Researcher: A methionine on one of the target's helices sits beside a short loop and a strand, and our 91-residue minibinder lies across all three. The target is a GAF domain-containing protein from Roseobacteraceae, possibly just one domain of it.

Target sequence: MHGCDTCRAPKRNLLGIVKRAHEFLEADQVLINDVTSDRQYVLVHIGAPLPPEFAREMPLSHSICQHTVGMGVPLSIENAAAHPLLRDCLAIPDLNIGAYLGLPFGAGFPTLTMSAVSHYPRPWTSQDRACISRAISEIKEDHAAEIAALARQIRRR

Starting binder: SGFFDLRLGADEKKGELLFKIVAYEGVSDEIVEEMKKEVKKKLKKFKDVKISVKTEEGNIVIHIKFKDKKDAEEIAKILKKIVEKYEKLLQ

Here is the predicted structure of the unmutated complex.
């Protein structure tokens, strides 16, 4: 018997979903960000700490996720210093970005992304992308109300 | 999402963005050519952007050298809509 048909494993909470992605990706950070017209807000952060002045929010000059939201497609950056979208992005020096993998949440959450950051250049595999995609799906299925509430709370300022 | 995958990369030597529409097994060369024609047609309006659209190994490869990142973002949205259209047509 592989498992109990009448037993269901407990659902992972929101933070647990992101922690599992961080472990699988072996990234320095994994974040859920909300990107508005003029700022990026950090809803969830796992991994290496952000500088205190950017731990809650940052201007778009420091946002890579603005491109993920703006394009509406996954953004895979294996060497941030060389990337043509990032020539003027202050995130690279100020947040120590070597590589970035970000996916938009998509329908229902047009301003949200989930992303992984490495401090050094590195490749991103199809399994890495699938990991984030599955995490987003699980959050949208099981934690939609919670993530929406976090986005509202952060924006009330 | 079963027939195509839209990927974004870069050509670091040329300083260009690279979009790739990957066509999976089951997508005919005729469909890829029709998609490529539509991509070329929809991207003609970008006069200030250097755009190259090619077929490579059954995939559509789009190189973009832009001045304004907003043009690159608009191009990405156009490509996403084209992919969605053809996904629906093949279902």
């Amino acid at each position: 018997m592989h498992g109990c048909d009448t037993c269901r494993a407990p659902k992972r909470n929101l933070l647990g979903i992101v922690k599992r992605a961080h472990e699988f990706l072996e990234a320095d950070q994994v974040l859920i960000n909300d990107v508005t017209s003029d700022r990026q807000y950090v809803l969830v952060h796992i991994g290496a700490p952000l500088p205190p002045e950017f731990a809650r929010e940052m201007p778009l000059s420091h946002s890579i996720c603005q491109h993920t939201v703006g394009m509406g497609v996954p953004l895979s950056i294996e060497n941030a210093a060389a990337h043509p979208l990032l020539r003027d992005c202050l995130a690279i020096p100020d947040l120590n970005i070597g590589a970035y993998l970000g996916l938009p949440f998509g329908a229902g959450f047009p301003t949200l992304t989930m992303s992984a950051v490495s401090h050094y250049p590195r490749p991103w595999t199809s399994q890495d992308r699938a990991c984030i995609s599955r995490a987003i799906s699980e959050i949208k299925e099981d934690h939609a109300a919670e993530i929406a509430a976090l986005a509202r709370q952060i924006r009330r300022r | 999402s079963g027939f195509f995958d839209l990927r974004l990369g870069a050509d670091e030597k040329k300083g260009e963005l690279l979009f790739k529409i990957v066509a999976y097994e089951g997508v005919s060369d005729e469909i890829v050519e029709e998609m490529k024609k539509e991509v070329k047609k929809k991207l003609k309006k970008f006069k200030d952007v250097k755009i190259s659209v090619k077929t490579e190994e059954g995939n559509i490869v789009i190189h973009i050298k832009f001045k304004d990142k907003k043009d690159a973002e608009e191009i990405a949205k156009i490509l996403k809509k084209i992919v969605e259209k053809y996904e629906k047509l093949l279902q």

Modeller: That methionine is the target's M71. The binder meets the site mainly with its first strand and second helix. The structures here are computed, so every effect on binding is a prediction too.

Researcher: The first mutant carries E12Q and L17I. The binder's loop residue E12 rests against target A82, and L17, on its second strand, against target P84 and L85.

Modeller: The modelled interaction gets much weaker, with no reliable placement of the binder. Losing a charge or moving a branch closer to the backbone could each disturb the fit, but the pair doesn't separate them.

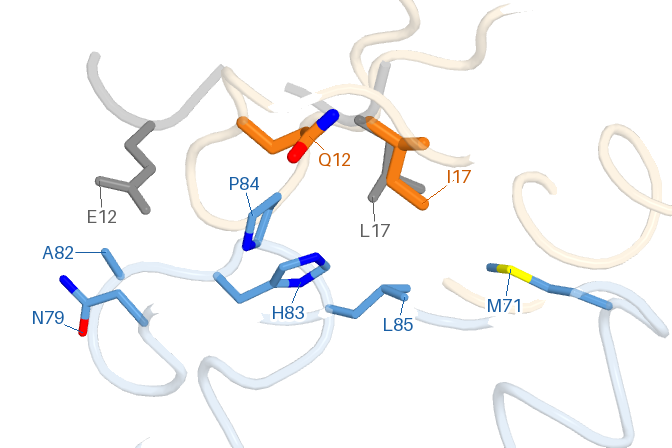
E12Q and L17I overlaid on the earlier pose near target A82, P84 and L85, with old side chains gray, new ones orange and target residues blue. Each close-up shows one of several predicted models, with close polar atoms joined by dashes; the text follows the consensus of the predictions, so the two can differ.

Researcher: What about L8I with E73K? L8, on the binder's first strand, touches target M71 and L75, while E73, on its second helix, touches target G70 and M71.

Modeller: This mutant has a weaker modelled interaction and an uncertain position on the target. Both mutations alter neighbours of M71, one in shape and one in charge, so either could be responsible.

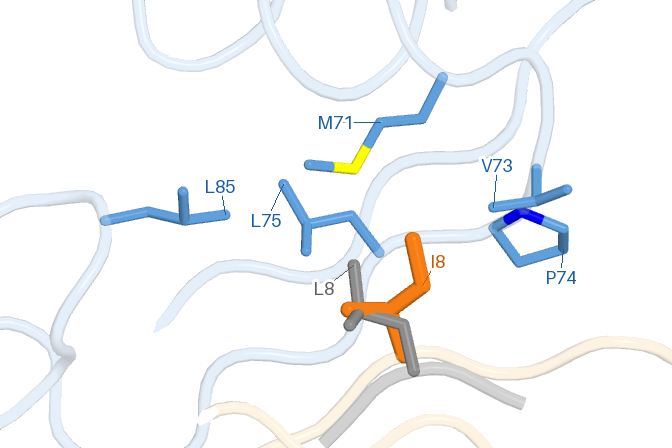
L8I with target M71, V73, P74, L75 and L85.

Researcher: And L6E alone? That first-strand leucine lies against target V73.

Modeller: It weakens the modelled interaction sharply, and no dependable pose emerges. Valine offers a carboxylate neither a countercharge nor a side-chain hydrogen bond, so this spot probably needs a nonpolar partner.

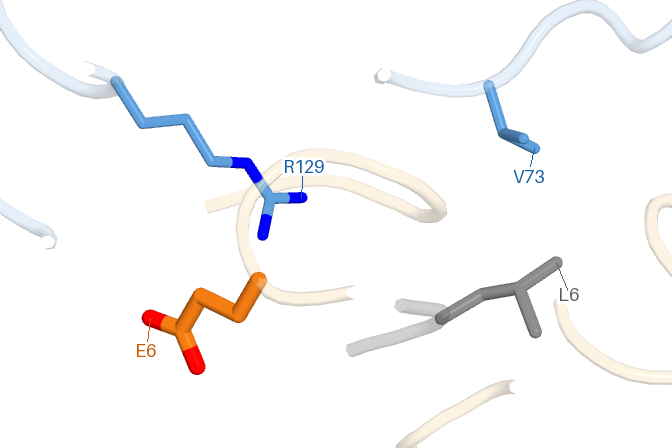
L6E overlaid on the earlier pose beside target V73 and R129.

Researcher: Take E12A with K69Q. Binder E12 touches target A82, and K69, on the second helix, hydrogen-bonds to target Q66 and leans on H67.

Modeller: The modelled interaction is far weaker, with the binder's placement unresolved. Alanine has little reach, and glutamine is shorter than lysine and uncharged. Both mutants that replace E12 fare badly, but each has a second mutation.

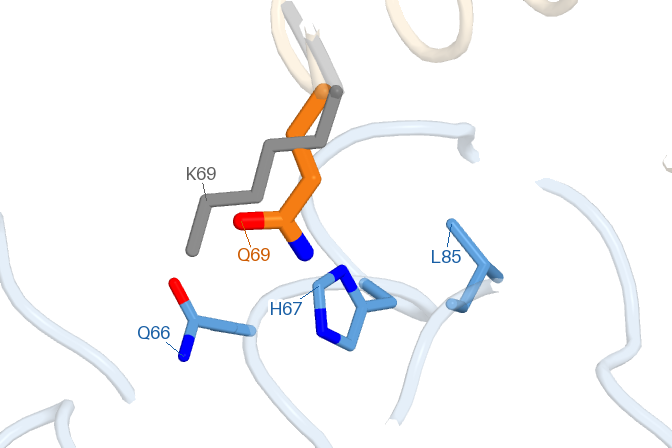
K69Q overlaid on the earlier pose near target Q66, H67 and L85.

Researcher: How about L8N and A72Q? Binder L8 contacts target M71 and L75, and A72, on the second helix, only grazes M71.

Modeller: Together they weaken the modelled interaction and leave no trustworthy pose. Two polar amides may be a poor match for that greasy patch, though their shares are unknown.

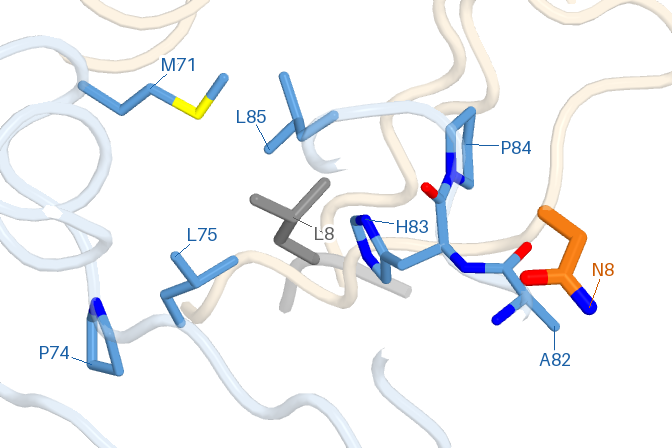
L8N overlaid on the earlier pose near target M71, L75 and L85.

Researcher: Suppose L6E comes with M35L. Binder L6 meets target V73, whereas M35, in the first helix, has no consistent target contact.

Modeller: Again the modelled interaction gets much weaker and the pose is unreliable. L6E does that by itself, so it is the likely cause. The starting design remains the current lead.

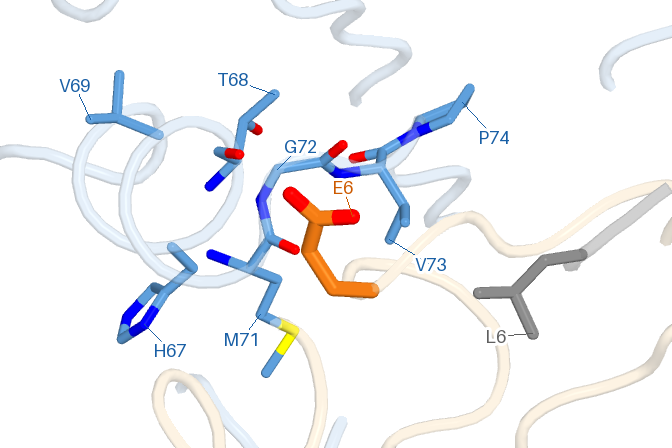
L6E overlaid on the earlier pose near target M71, G72, V73 and P74.

Researcher: Next is L8A with A72V, changing the binder leucine against target M71 and L75 and the alanine that skims M71.

Modeller: The modelled interaction gets much stronger, making this the current lead. Binder A8 still touches M71 and L75, and now has backbone hydrogen bonding with the target at P74 and S76. Binder V72 settles against M71, and R7 gains contact with target R129, although K69 leaves target H67. Perhaps the smaller side chain lets the strands approach while valine fills space beside the methionine, but neither mutation is isolated.

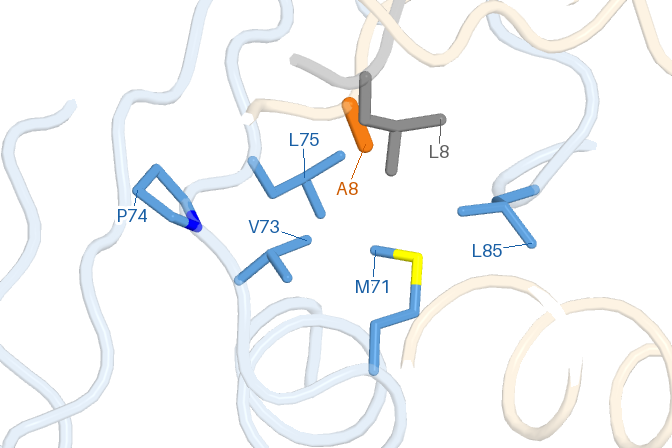
L8A with target M71, V73, P74, L75 and L85.

Researcher: From there, what does V72K do? The binder's valine sits against target M71.

Modeller: It makes the modelled interaction weaker. The lysine keeps M71 and hydrogen-bonds to target H67, and binder K80 bonds to the M71 backbone. However, binder A8 loses target L75, and F66 loses target P84 and L85. The new polar bonds seem not to repay that lost nonpolar contact.

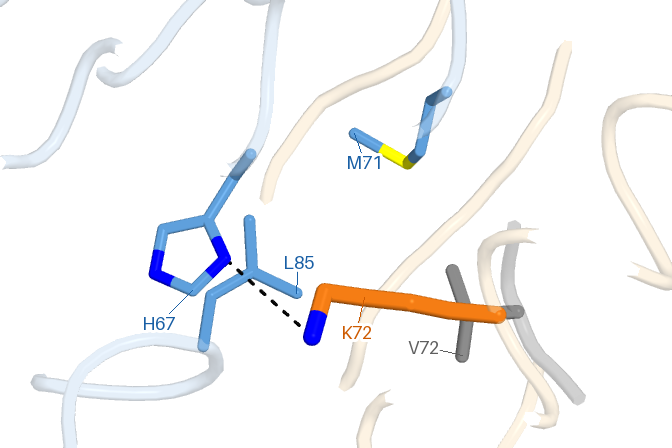
V72K with target H67, M71 and L85.

Researcher: Consider A8L with F66M. Binder A8 has its backbone bonding and touches target M71 and L75, and the loop residue F66 covers target P84 and L85.

Modeller: That pair leaves the modelled interaction far weaker. Leucine keeps the same partners, backbone bonding included, so that bonding doesn't require alanine. M66 reaches only L85, and binder F19 loses target M71, though binder A10 and L17 pick up P84. Crowding at position 8 or loss of the aromatic ring could explain it.

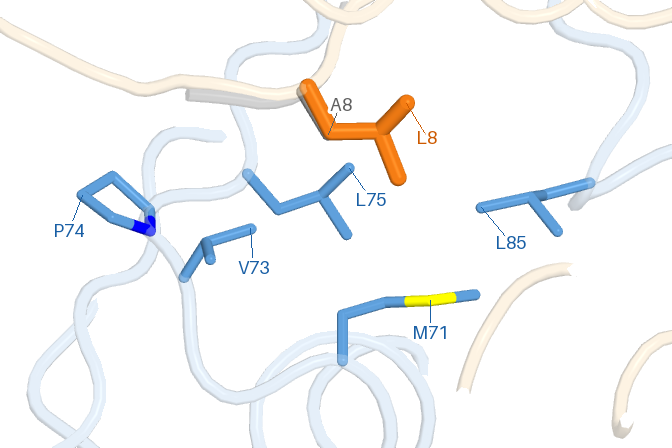
A8L with target M71, V73, P74, L75 and L85.

Researcher: What if the same alanine, beside target M71 and L75, changes alone through A8T?

Modeller: The modelled interaction is essentially unchanged. Threonine keeps L75 and hydrogen-bonds to the backbone of target S76, but gives up M71 and the backbone-to-backbone bonding. That looks like an even trade, and the current lead keeps alanine.

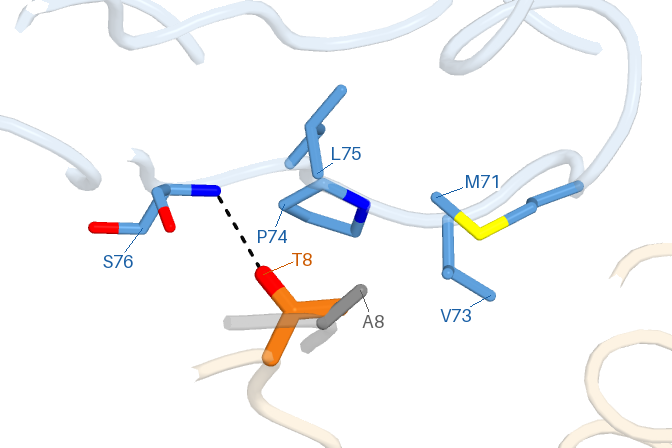
A8T with target M71, L75 and S76.

Researcher: Now D5E and K80L. On the binder's first strand, D5 forms a salt bridge with target R129. On its second helix, K80 touches target V73 and hydrogen-bonds to the G72 backbone.

Modeller: A stronger modelled interaction makes this mutant the current lead. E5 keeps the salt bridge, L80 keeps V73 without the hydrogen bond, and binder E12 slips off target A82. Glutamate's extra reach may suit the arginine, or leucine may suit the valine. This pair alone can't say which.

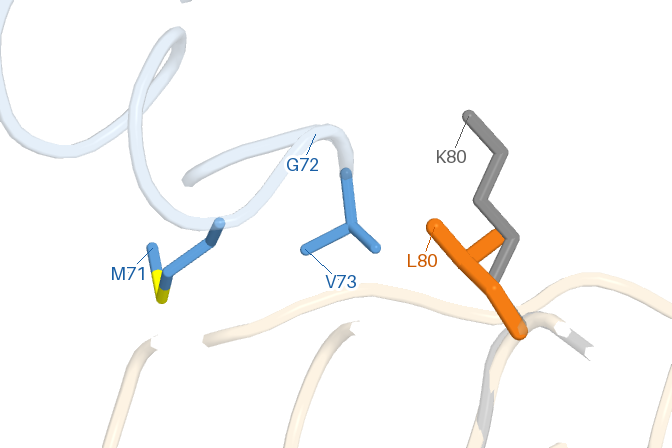
K80L with target M71, G72 and V73.

Researcher: And E16D? That residue on the binder's second strand only brushes target P84.

Modeller: The modelled interaction holds about steady. Aspartate brushes P84 too, and binder E12 regains target A82. Shortening a peripheral side chain while keeping its charge probably matters little. E16 stays.

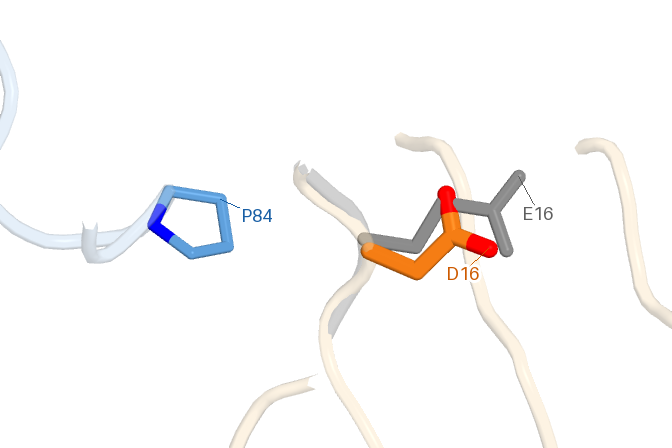
E16D beside target P84.

Researcher: What about reversing one mutation with L80K? The binder's leucine touches target V73.

Modeller: There is no real change in the modelled interaction. Lysine contacts target G72 and V73 and restores the bond to the G72 backbone. Since either residue serves, the earlier gain probably comes from D5E. The current lead retains L80.

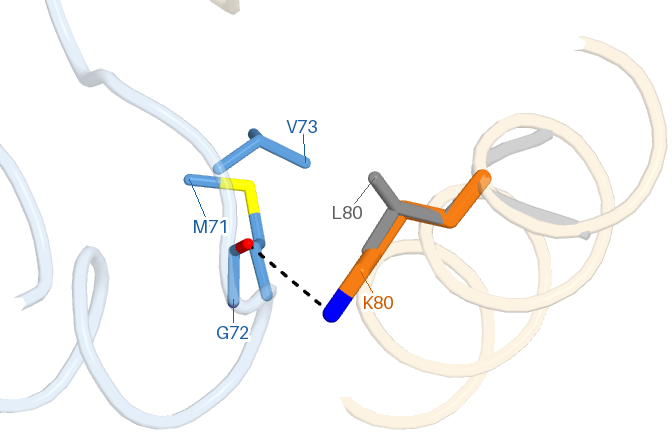
L80K with target M71, G72 and V73.

Researcher: Then R7I with A8W. Binder R7 touches target P74 and R129, putting two positive charges close together. Binder A8 lies against target M71 and L75, with backbone bonding at P74 and S76.

Modeller: The modelled interaction comes out weaker. I7 removes the like-charge pairing and keeps R129, but loses P74. W8 retains its bonding and spreads over target H67, M71, V73, L75 and L85. Meanwhile binder K69 loses its bond to target Q66, and E73 leaves target G70. The bulky ring may push the binder's helix away, though R7I could also contribute.

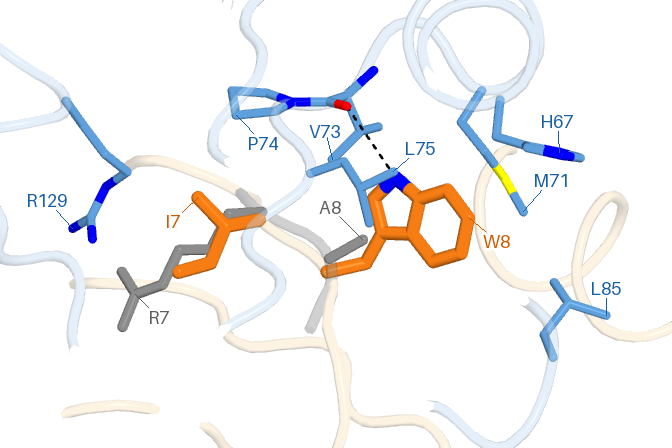
A8W and R7I with target H67, M71, P74, L75, L85 and R129.

Researcher: How do G9T and E73L fare? G9, on the binder's first strand, has marginal contact with target S76 and H83, and binder E73 rests on target G70.

Modeller: They give a weaker modelled interaction. T9 only grazes S76, while L73 adds target M71. Binder A10 and D11 gain backbone hydrogen bonds to target S76 and H83, respectively. But the binder loses E5's salt bridge to R129, L17's contact with L85 and K69's bond to Q66. Those losses may outweigh the gains, and I can't assign them to one mutation.

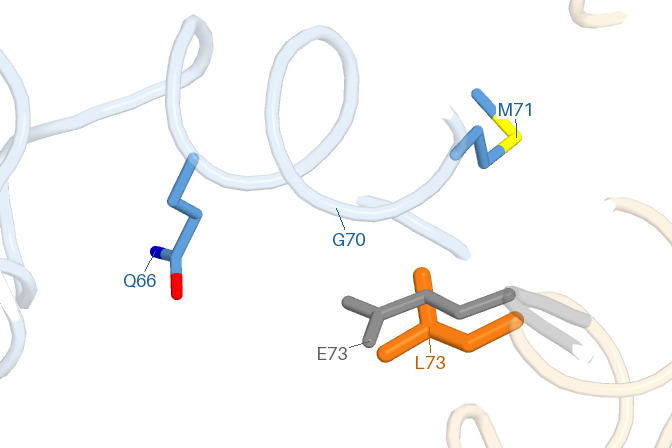
E73L with target Q66, G70 and M71.

Researcher: What happens with R7Y alone? The binder's arginine lies against target P74 and the similarly charged R129.

Modeller: The modelled interaction gets stronger, and this becomes the current lead. Tyrosine keeps both partners and adds target S76, while binder E73 picks up target M71. It likely relieves the repulsion while offering a flat ring to proline and arginine. The isoleucine mutant also removes that charge, but its accompanying tryptophan prevents a clean comparison.

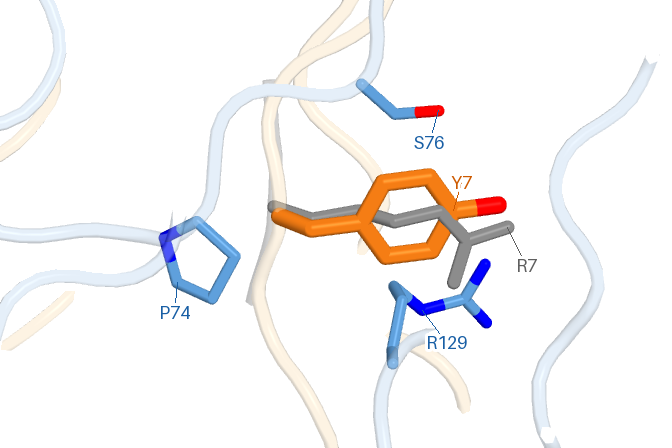
R7Y with target P74, S76 and R129.

Researcher: Take L6W with F66Y. Binder L6 contacts target V73, and F66 contacts target P84 and L85.

Modeller: The modelled interaction weakens greatly, and the binder adopts a different pose. W6 now meets target H67, L85 and L86, while Y66 has no lasting target contact. The original arrangement may lack room for the larger side chain or the added hydroxyl.

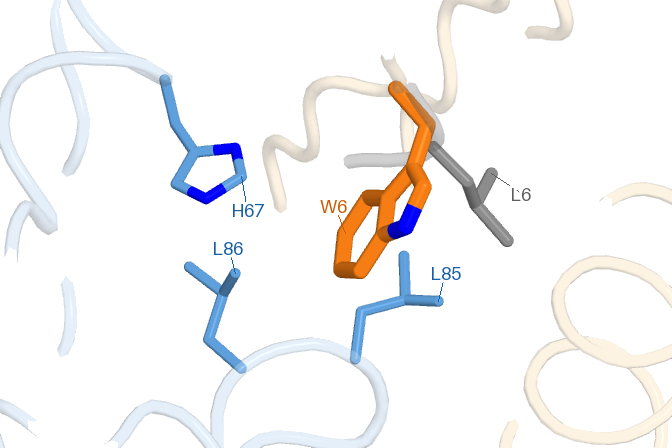
L6W with target H67, L85 and L86, the earlier binder overlaid on the new pose.

Researcher: And A10V? This alanine on the binder's first strand touches target H83.

Modeller: With valine, the modelled interaction is weaker. It keeps H83 and adds target P84, but binder E12 loses contact with target N79. The branched side chain may nudge the neighbouring binder loop away, though the contacts don't settle that.

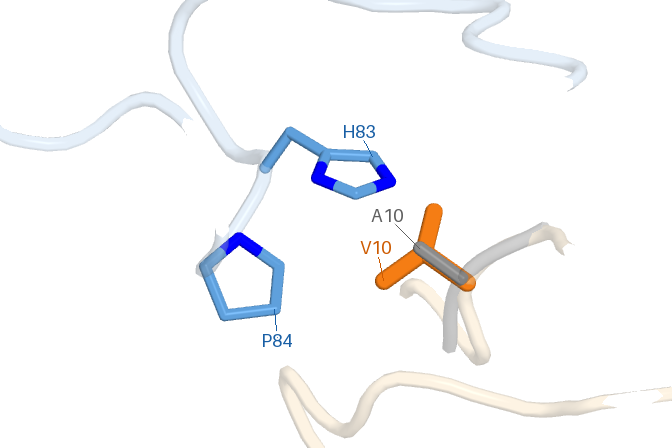
A10V with target H83 and P84.

Researcher: Which design is best overall?

Modeller: The current lead, carrying D5E, R7Y, L8A, A72V and K80L. Its modelled interaction is much stronger than the starting design's, and its interface is predicted with confidence.

Final binder: SGFFELYAGADEKKGELLFKIVAYEGVSDEIVEEMKKEVKKKLKKFKDVKISVKTEEGNIVIHIKFKDKKDVEEIAKILLKIVEKYEKLLQ

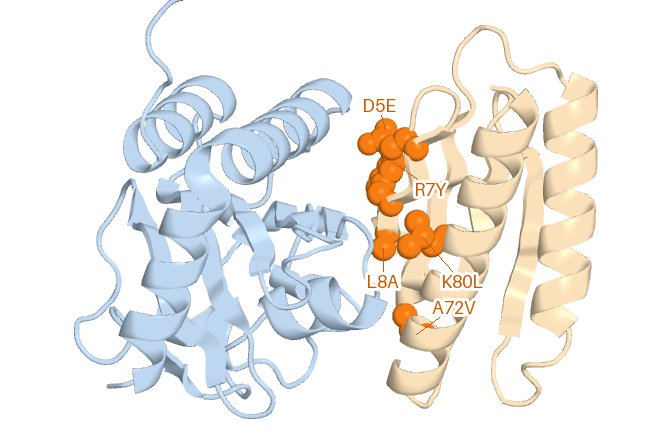
The final complex, with the target pale blue, the binder pale orange and side chains that differ from the start as orange spheres.

Researcher: So what does this target want from a binder?

Modeller: The predictions favor a first strand that bonds backbone to backbone at target P74 and S76. Along it, they favor glutamate at binder position 5 for target R129, leucine at 6 for V73, and tyrosine at 7 across P74, S76 and R129. Position 8, facing L75, appears to suit something small, either alanine or threonine, and position 10 prefers alanine to valine beside H83.

Target M71 is surrounded by the binder's nonpolar A8, F19, V72 and A76, along with E73. Binder L17 and F66 cover target L85, and K69 hydrogen-bonds to target Q66. The case for keeping L17, F66, K69, E73 and E12 rests on paired mutations, so it is less certain. Positions 16 and 80 tolerate the alternatives tried.

The predictions argue against glutamate at 6, lysine at 72, a positive charge facing R129 and, more tentatively, bulky rings at 6 or 8. Extra contacts at one position seem to help little when they cost the binder its contacts elsewhere.